# Mutating an antibody Fv against a Blautia heavy-metal-associated domain

A histidine at the start of a helix, between the two cysteines of a typical metal-binding motif, marks this site on a heavy-metal-associated domain-containing protein from Blautia sp. All structures here are predicted, and all binding changes are computed rather than measured.

Target sequence: NKTLVKVTVNVEGMMCGHCEAHVNKAIQAAFGAEDVVSSHENGTTVFSVPEKVDEAKVEEVIKEAGYEFKGITQE

Starting Fv: VH: QVQLVQSGAEVKKPGASVKVSCKASGYTFTKYDVHWVRQAPGQGLEWMGETMTAPGVETYNEKFKGKATMTRDTSTSTAYMELSSLRSEDTAVYYCTIRNRHRLDRDYWGQGTLVTVSS VL: DIVMTQTPLSLSVTPGQPASISCRSSQSLLASNGDTLLEWYLQKPGQSPKLLIYKLSNLASGVPDRFSGSGSGTDFTLKISRVEAEDVGVYYCFQGYDLPSTFGQGTKLEIK

Backbone model:
Amino acid sequence: NKTLVKVTVNVEGMMCGHCEAHVNKAIQAAFGAEDVVSSHENGTTVFSVPEKVDEAKVEEVIKEAGYEFKGITQE
Amino acid sequence: QVQLVQSGAEVKKPGASVKVSCKASGYTFTKYDVHWVRQAPGQGLEWMGETMTAPGVETYNEKFKGKATMTRDTSTSTAYMELSSLRSEDTAVYYCTIRNRHRLDRDYWGQGTLVTVSS
Amino acid sequence: DIVMTQTPLSLSVTPGQPASISCRSSQSLLASNGDTLLEWYLQKPGQSPKLLIYKLSNLASGVPDRFSGSGSGTDFTLKISRVEAEDVGVYYCFQGYDLPSTFGQGTKLEIK
């Protein structure tokens, strides 16, 4: 009965659909999330996981992909 | 300086596989995405996909999903593209190319690898 | 897929004269930050392609200033103010805005 955790990451530097796909793939590889949605218009990446993720790891993944980490909310 | 050296030309029969290598030097391999572009004889350029060398994930042009498999080995600074179930239509020159995500004014290309598929 | 359409597909130019190549995209290439994500590549005979212009109008490193790029969100132009013998080859426009990335058909430039 465990409810998924919705993770919202604030990301700067995504400029188009190609950037969104890069971030989606990086998050999927790091956390196993399959329904990652990134929006360059909103500056966000949203995904769901069974348990809260390590926020420092999320920051690392975003920076390694070449974008700026600007915050995170997990609910 | 920055250099991409590709493996040599290959002649294959239909149904076979080929694995093209692209060895990088002169830069930090994990800082660049590696793209693959093909050019059939007398034809234009076609983007096939890319490998993000860190974290090591691939994005394929849907046209080549199932045909191409892109991988890399960070210990040897080498990107690979394997083409399976070769057909005569796969005859082409295959290029690897890189672009720094933050220095957009420069690109580097391998010399190209001719893959010929003939019966 | 974003379709990139070049005109003309072939061009013969007297040395020293200007040349102009058009490219049209099936969708806007205008990114959210105001950049237009349109590139031009040149493939000289027997060579690998090489970047000429990125983000619509910026010259790549080492490209002479007789090359220029301009355009709007869907209509783009590459100009060479004075064509030289070294400019012979096939010119491609390219978009990296959406996946899959796509090239135009190419424009072959020859000296007459």
């Amino acid at each position: 009965n465990k409810t998924l955790v919705k993770v919202t990451v604030n990301v700067e530097g995504m400029m188009c659909g190609h950037c969104e796909a890069h971030v989606n793939k990086a998050i999927q590889a790091a956390f196993g999330a399959e329904d990652v949605v990134s929006s360059h218009e909103n500056g966000t990446t949203v995904f769901s996981v069974p348990e809260k993720v390590d926020e420092a790891k999320v920051e690392e993944v975003i920076k390694e992909a070449g974008y700026e980490f600007k915050g995170i909310t997990q609910e | 300086q920055v250099q991409l050296v590709q493996s040599g030309a290959e002649v294959k029969k239909p149904g076979a596989s080929v694995k093209v290598s692209c060895k990088a030097s002169g830069y930090t391999f994990t800082k660049y995405d590696v793209h693959w572009v093909r050019q059939a004889p007398g034809q234009g350029l076609e983007w096939m996909g890319e490998t993000m060398t860190a974290p090591g994930v691939e994005t394929y042009n849907e046209k080549f999903k199932g045909k191409a498999t892109m991988t890399r080995d960070t210990s040897t600074s080498t990107a690979y593209m394997e083409l399976s179930s070769l057909r005569s239509e796969d005859t082409a020159v295959y290029y690897c190319t890189i672009r720094n995500r933050h220095r957009l004014d420069r690109d580097y290309w391998g010399q190209g690898t001719l893959v010929t598929v003939s019966s | 897929d974003i379709v990139m359409t070049q005109t003309p597909l072939s061009l013969s130019v007297t040395p020293g004269q200007p040349a102009s190549i058009s490219c049209r995209s099936s969708q806007s290439l205008l990114a959210s930050n105001g950049d237009t994500l349109l590139e031009w590549y040149l493939q000289k005979p027997g060579q690998s392609p090489k970047l000429l212009i990125y983000k619509l109008s910026n010259l790549a490193s080492g490209v002479p200033d007789r090359f220029s790029g301009s355009g709007s969100g869907t209509d783009f132009t590459l100009k060479i103010s004075r064509v030289e013998a070294e400019d012979v080859g096939v010119y491609y426009c390219f978009q990296g805005y959406d996946l899959p990335s796509t090239f135009g058909q190419g424009t072959k430039l020859e000296i007459k």

Numbering is sequential along each chain. That histidine, target H18, initially hydrogen-bonds to heavy-chain E50 and rests against light-chain L99. The light chain also covers target M15 to G17, while the heavy chain reaches target H22 and E64. Each mutant is built on and compared with the working design, the best so far.

## Heavy-chain V to L at position 57

This mutation is predicted to be neutral and is not kept. In CDR-H2, valine only grazes target K25 and A29. The longer leucine packs against both, but the extra contact brings no clear gain.

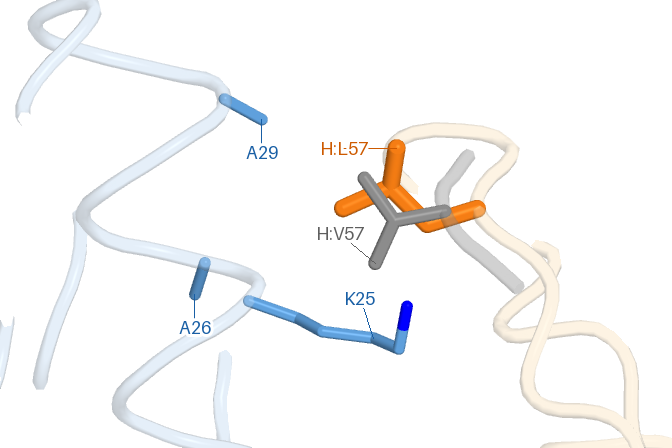
Heavy-chain V to L at position 57, with the old side chain gray, the new one orange, and target K25, A26 and A29 blue. Each close-up shows one of several predicted models, with close polar atoms joined by dashes; the description keeps to bonds found in a majority of the models.

## Light-chain D to N at position 98

Computed binding is about the same, so aspartate stays. It sits in CDR-L3, brushing target G17 and H18. Asparagine, whose amide can donate a hydrogen bond, forms one with the target G17 backbone, apparently to little effect.

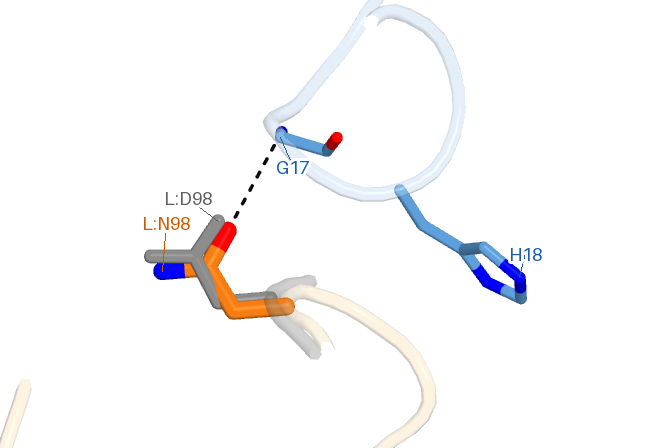
Light-chain D to N at position 98, beside target G17 and H18.

## Heavy-chain D to L at position 33 and H to Q at 102; light-chain S to W at 32 and L to R at 99

Predicted affinity falls, and the mutant is dropped. It cannot be placed reliably, so its contacts are unknown. Light-chain S32 had a backbone hydrogen bond to target M15, and light-chain L99 lay against target H18. Added bulk or charge may fit poorly there.

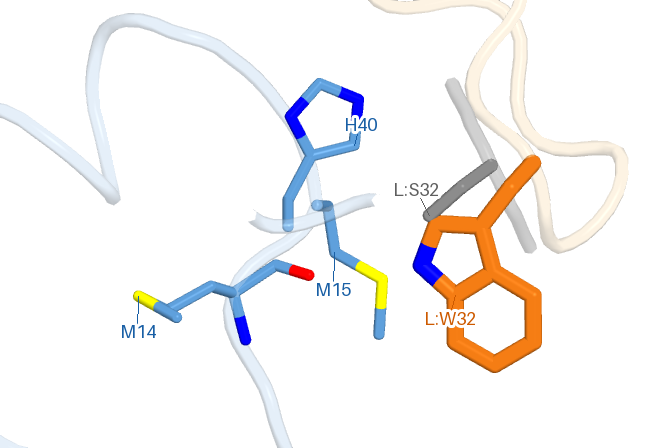
Light-chain S to W at position 32, overlaid on the earlier pose near target M14, M15 and H40.

## Heavy-chain M to L at position 52, L to F at 104 and R to L at 106; light-chain N to D at 33

The combination is predicted to be neutral and is set aside. Leucine takes over methionine's packing against target H22, and light-chain D33 meets target M15 as asparagine did. The two CDR-H3 positions make no stable target contact before or after.

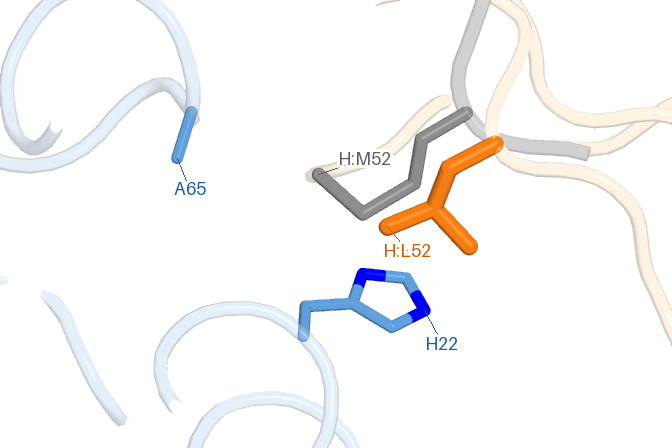
Heavy-chain M to L at position 52, with target H22 and A65.

## Heavy-chain E to N at position 50 and V to L at 57; light-chain L to F at 99 and S to L at 101

Computed binding goes down, and the working design stands. No dependable pose emerges. Three mutations surround target H18, so losing the glutamate's hydrogen bond or crowding the ring could be responsible.

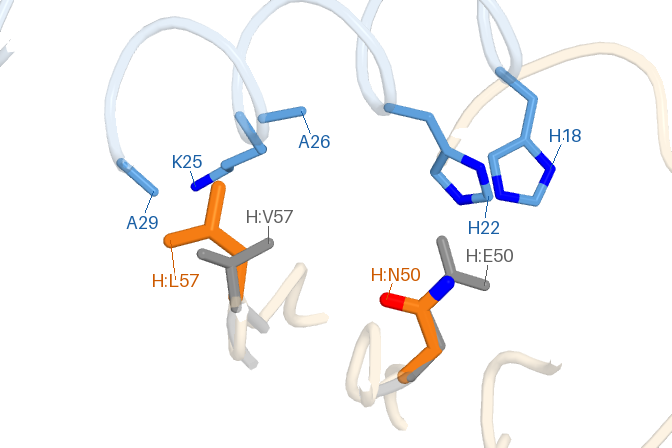
Heavy-chain E to N at position 50 and V to L at 57, overlaid on the earlier pose near target H18, H22 and K25.

## Heavy-chain M to N at position 52, R to K at 101 and H to S at 102

These mutations are expected to reduce affinity and are discarded. Methionine had packed against target H22, and arginine had hydrogen-bonded to the target E64 backbone. Shorter replacements may miss those partners, though the new pose is uncertain.

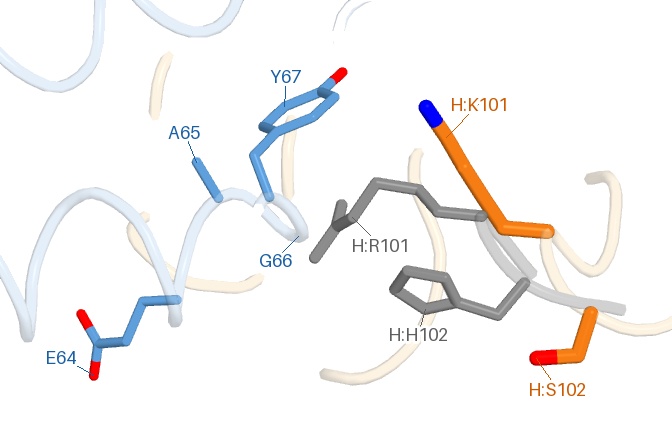
Heavy-chain R to K at position 101 and H to S at 102, near target E64 to Y67.

## Heavy-chain E to Q at position 50, A to R at 54 and R to Y at 101

Predicted affinity is lower, so none is retained. The original residues contacted target H18 and E64. Arginine near target E64 might seem a good charge match, but no trustworthy pose supports that pairing.

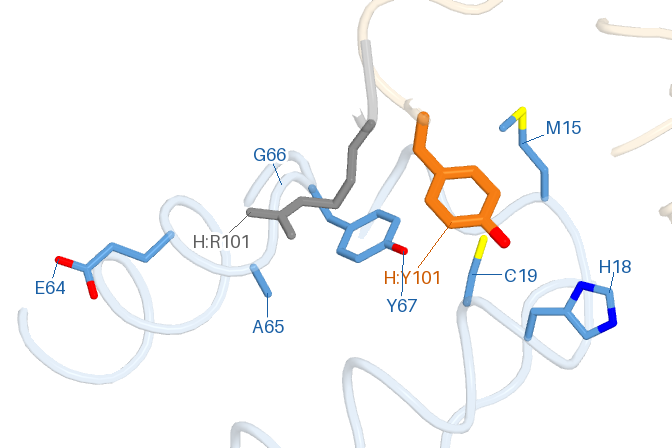
Heavy-chain R to Y at position 101, with target M15, H18, E64 and Y67.

## Heavy-chain P to L at position 55

Predicted affinity rises, and this mutant becomes the working design. The CDR-H2 proline scarcely reached target A26 and A29. Leucine packs against target A26, E64 and A65, spanning two helices. Their small alanines probably leave room for its branched, nonpolar side chain.

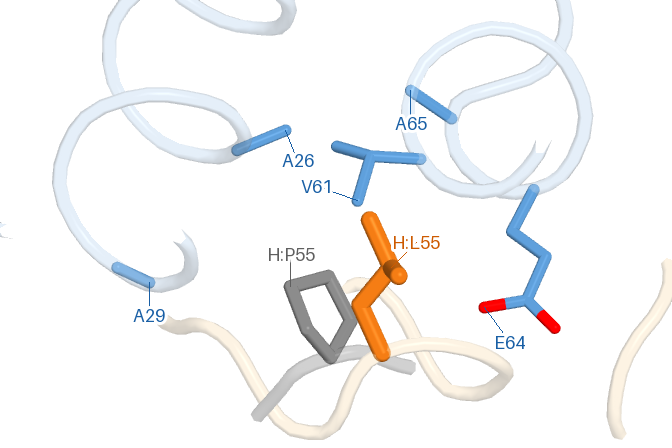
Heavy-chain P to L at position 55, among target A26, A29, E64 and A65.

## Heavy-chain E to Y at position 50, L to R at 55 and E to L at 58; light-chain Y to V at 97

This set is predicted to be strongly deleterious and is dropped. The model finds no convincing pose. Side chains contacting target H18, A26 and C16 are replaced together, so the loss cannot be assigned to one.

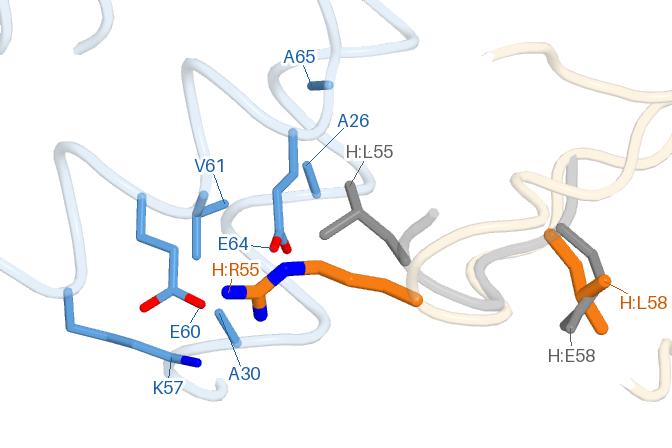
Heavy-chain L to R at position 55 and E to L at 58, overlaid on the earlier pose near target A26, E64 and A65.

## Heavy-chain D to S at position 33 and V to I at 57; light-chain S to R at 32 and D to K at 98

Computed binding goes down sharply, and nothing is kept. In the working design, heavy-chain D33 hydrogen-bonds to target H22 and light-chain S32 to target M15. Disturbing these bonds or adding positive charge may hurt, but the mutant's placement is too uncertain to tell.

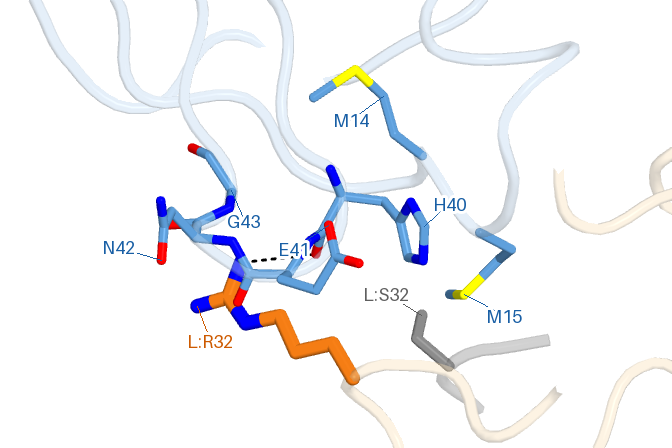
Light-chain S to R at position 32, near target M15, H40 and E41.

## Heavy-chain M to H at position 52; light-chain S to F at 32 and Y to Q at 97

The mutant has lower predicted affinity and is set aside. Heavy-chain H52 gains a hydrogen bond to the target A65 backbone. However, light-chain F32 meets target E41 instead of M15, and light-chain Q97 loses the backbone bonds to target G17 and H18. Neighboring light-chain packing on target M15 and C16 also goes, which probably outweighs the heavy-chain gains.

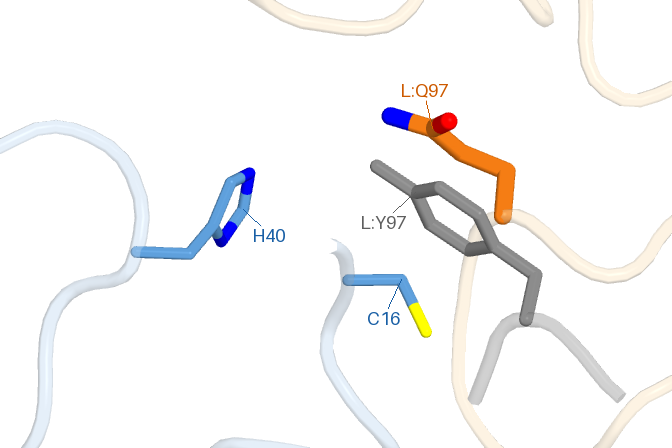
Light-chain Y to Q at position 97, with target C16 and H40.

## Heavy-chain L to K at position 55

Predicted affinity falls steeply, so leucine stays. Lysine yields no reliable pose. Its charged tip is presumably costly to bury where leucine covered target A26 and A65, even with target E64 nearby.

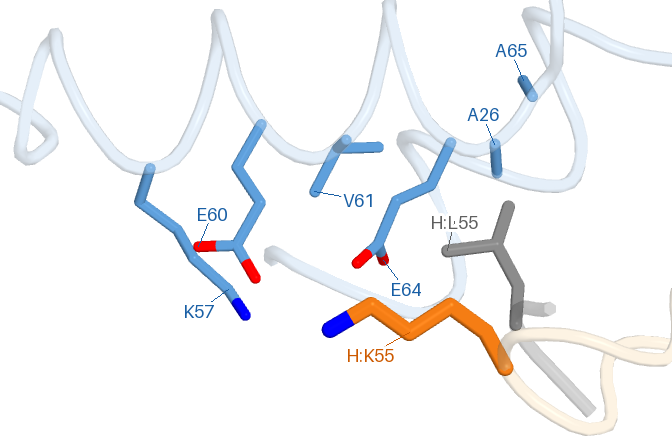
Heavy-chain L to K at position 55, overlaid on the earlier pose near target A26, E64 and A65.

## Heavy-chain A to L at position 54; light-chain A to D at 31, Y to F at 97 and D to N at 98

Together these are predicted to be deleterious and are not adopted. Heavy-chain L54 packs more fully against target E64, light-chain N98 bonds to target G17, and the other two positions keep their partners. The contacts do not explain the loss.

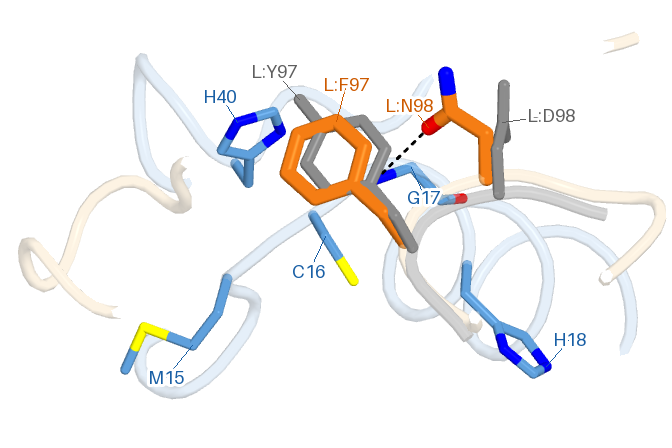
Light-chain Y to F at position 97 and D to N at 98, beside target C16, G17 and H18.

## Light-chain L to N at position 99

This mutation is expected to reduce affinity, and leucine remains. From CDR-L3, leucine covers target H18 and A21, whereas asparagine only skims the histidine. The patch appears to prefer a nonpolar partner.

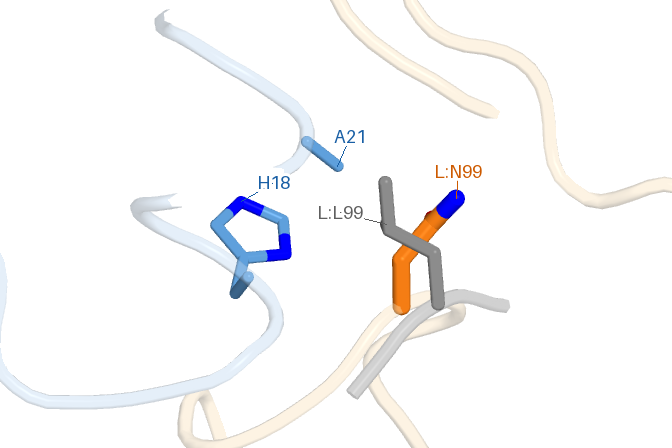
Light-chain L to N at position 99, with target H18 and A21.

## Heavy-chain D to Q at position 107; light-chain T to S at 36 and S to L at 101

Computed binding goes up, and all three enter the working design. Only light-chain L101, in CDR-L3, contacts the target steadily, packing against H18 where serine did not. Elsewhere, heavy-chain E50 gains packing on target H18, and heavy-chain R101 and H102 engage target Y67 and G66, while heavy-chain D33 loses its bond to target H22. Enclosing target H18 plausibly helps, but the leucine is not tested alone and also appeared in an earlier losing set.

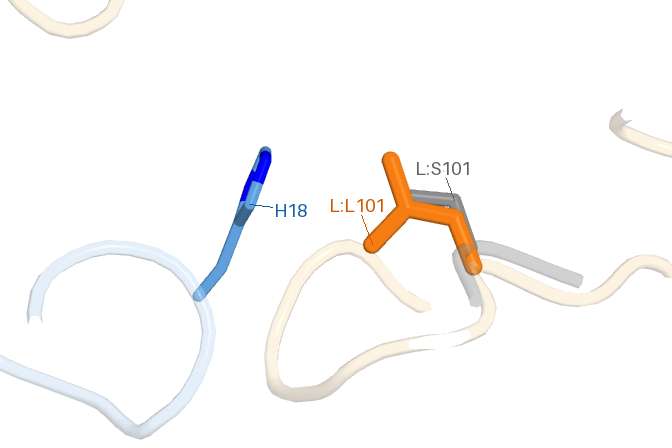
Light-chain S to L at position 101, beside target H18.

## Heavy-chain H to R at position 35, E to W at 58 and T to W at 59; light-chain S to T at 32

Predicted affinity is far lower, and the mutant is discarded. Heavy-chain W59 spreads over target A21, H22 and K25, and light-chain T32 reaches target H40. Yet heavy-chain E50 loses its packing on target H18 and H22, as does heavy-chain L55 on target A65. The added bulk may displace more valuable contacts.

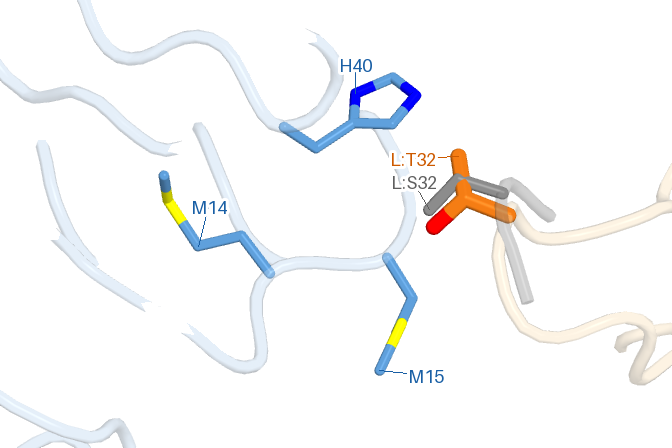
Light-chain S to T at position 32, near target M14, M15 and H40.

## Heavy-chain V to L at position 57, N to D at 100 and R to F at 106; light-chain D to N at 98

This combination is expected to enhance affinity and is carried forward. Heavy-chain L57 keeps valine's contacts with target K25 and A29, and light-chain N98 bonds to the target G17 backbone. Each was neutral alone in the starting design. The two CDR-H3 mutations make no lasting target contact but may reshape their loop, since heavy-chain L104 now meets target M15. Hydrogen bonds also appear from heavy-chain E58 to target K25 and from light-chain Y97 to target H40. No single mutation can be credited.

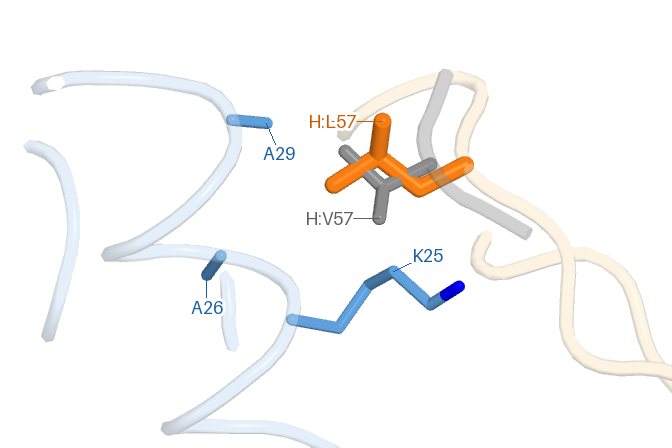
Heavy-chain V to L at position 57, with target K25, A26 and A29.

## Heavy-chain D to S at position 33, A to N at 54 and L to K at 55; light-chain Y to F at 97

Computed binding goes down by a wide margin, leaving the working design unchanged. Heavy-chain N54 hydrogen-bonds to the backbone of target E64, and heavy-chain K55 forms a salt bridge with its side chain, but leucine's packing is gone. Light-chain F97, lacking a hydroxyl, loses the bond to target H40. As the lone lysine mutant suggested, charge seems a poor substitute for leucine's fit.

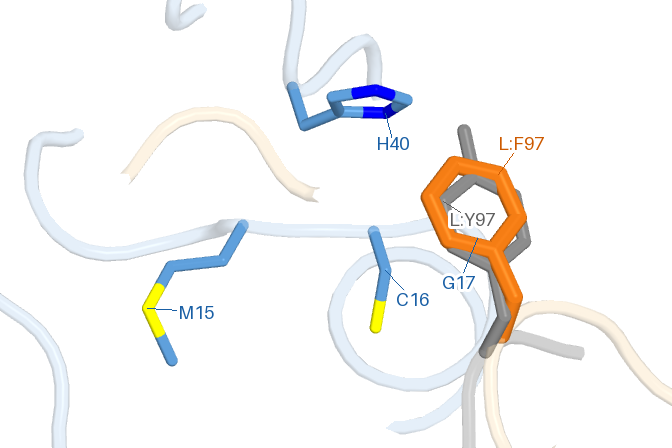
Light-chain Y to F at position 97, near target M15, C16 and H40.

## The resulting design

The best design carries heavy-chain L55, L57, D100, F106 and Q107 with light-chain S36, N98 and L101. Its predicted affinity is far higher than the starting design's, and its interface is modelled with moderate confidence.

Final Fv: VH: QVQLVQSGAEVKKPGASVKVSCKASGYTFTKYDVHWVRQAPGQGLEWMGETMTALGLETYNEKFKGKATMTRDTSTSTAYMELSSLRSEDTAVYYCTIRDRHRLDFQYWGQGTLVTVSS VL: DIVMTQTPLSLSVTPGQPASISCRSSQSLLASNGDSLLEWYLQKPGQSPKLLIYKLSNLASGVPDRFSGSGSGTDFTLKISRVEAEDVGVYYCFQGYNLPLTFGQGTKLEIK

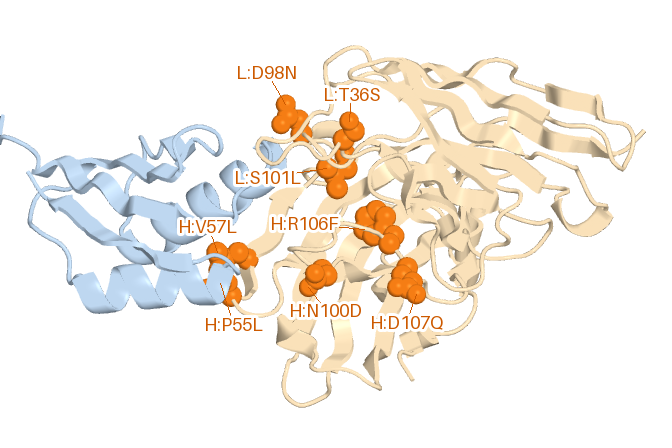
The final complex, with the target pale blue, the binder pale orange and the mutated side chains as orange spheres.

## What the predictions favor

The clearest preference is for a nonpolar side chain, here leucine, at heavy-chain position 55, against target A26, E64 and A65. Around target H18, the predictions favor leucine at light-chain position 99 and, less certainly, 101. They also favor designs retaining heavy-chain E50, which hydrogen-bonds to target H18 and H22.

Light-chain S32 and Y97 hold target M15 to H18 through backbone hydrogen bonds. A small residue and a tyrosine appear to suit these positions, although both were only changed in combination. Heavy-chain positions 52 and 57 tolerate similar hydrophobic residues.

The predictions argue against positive charge at heavy-chain position 55, polar residues at light-chain position 99, and bulky additions that gain outlying contacts at the expense of those on target M15, C16, H18 and H22.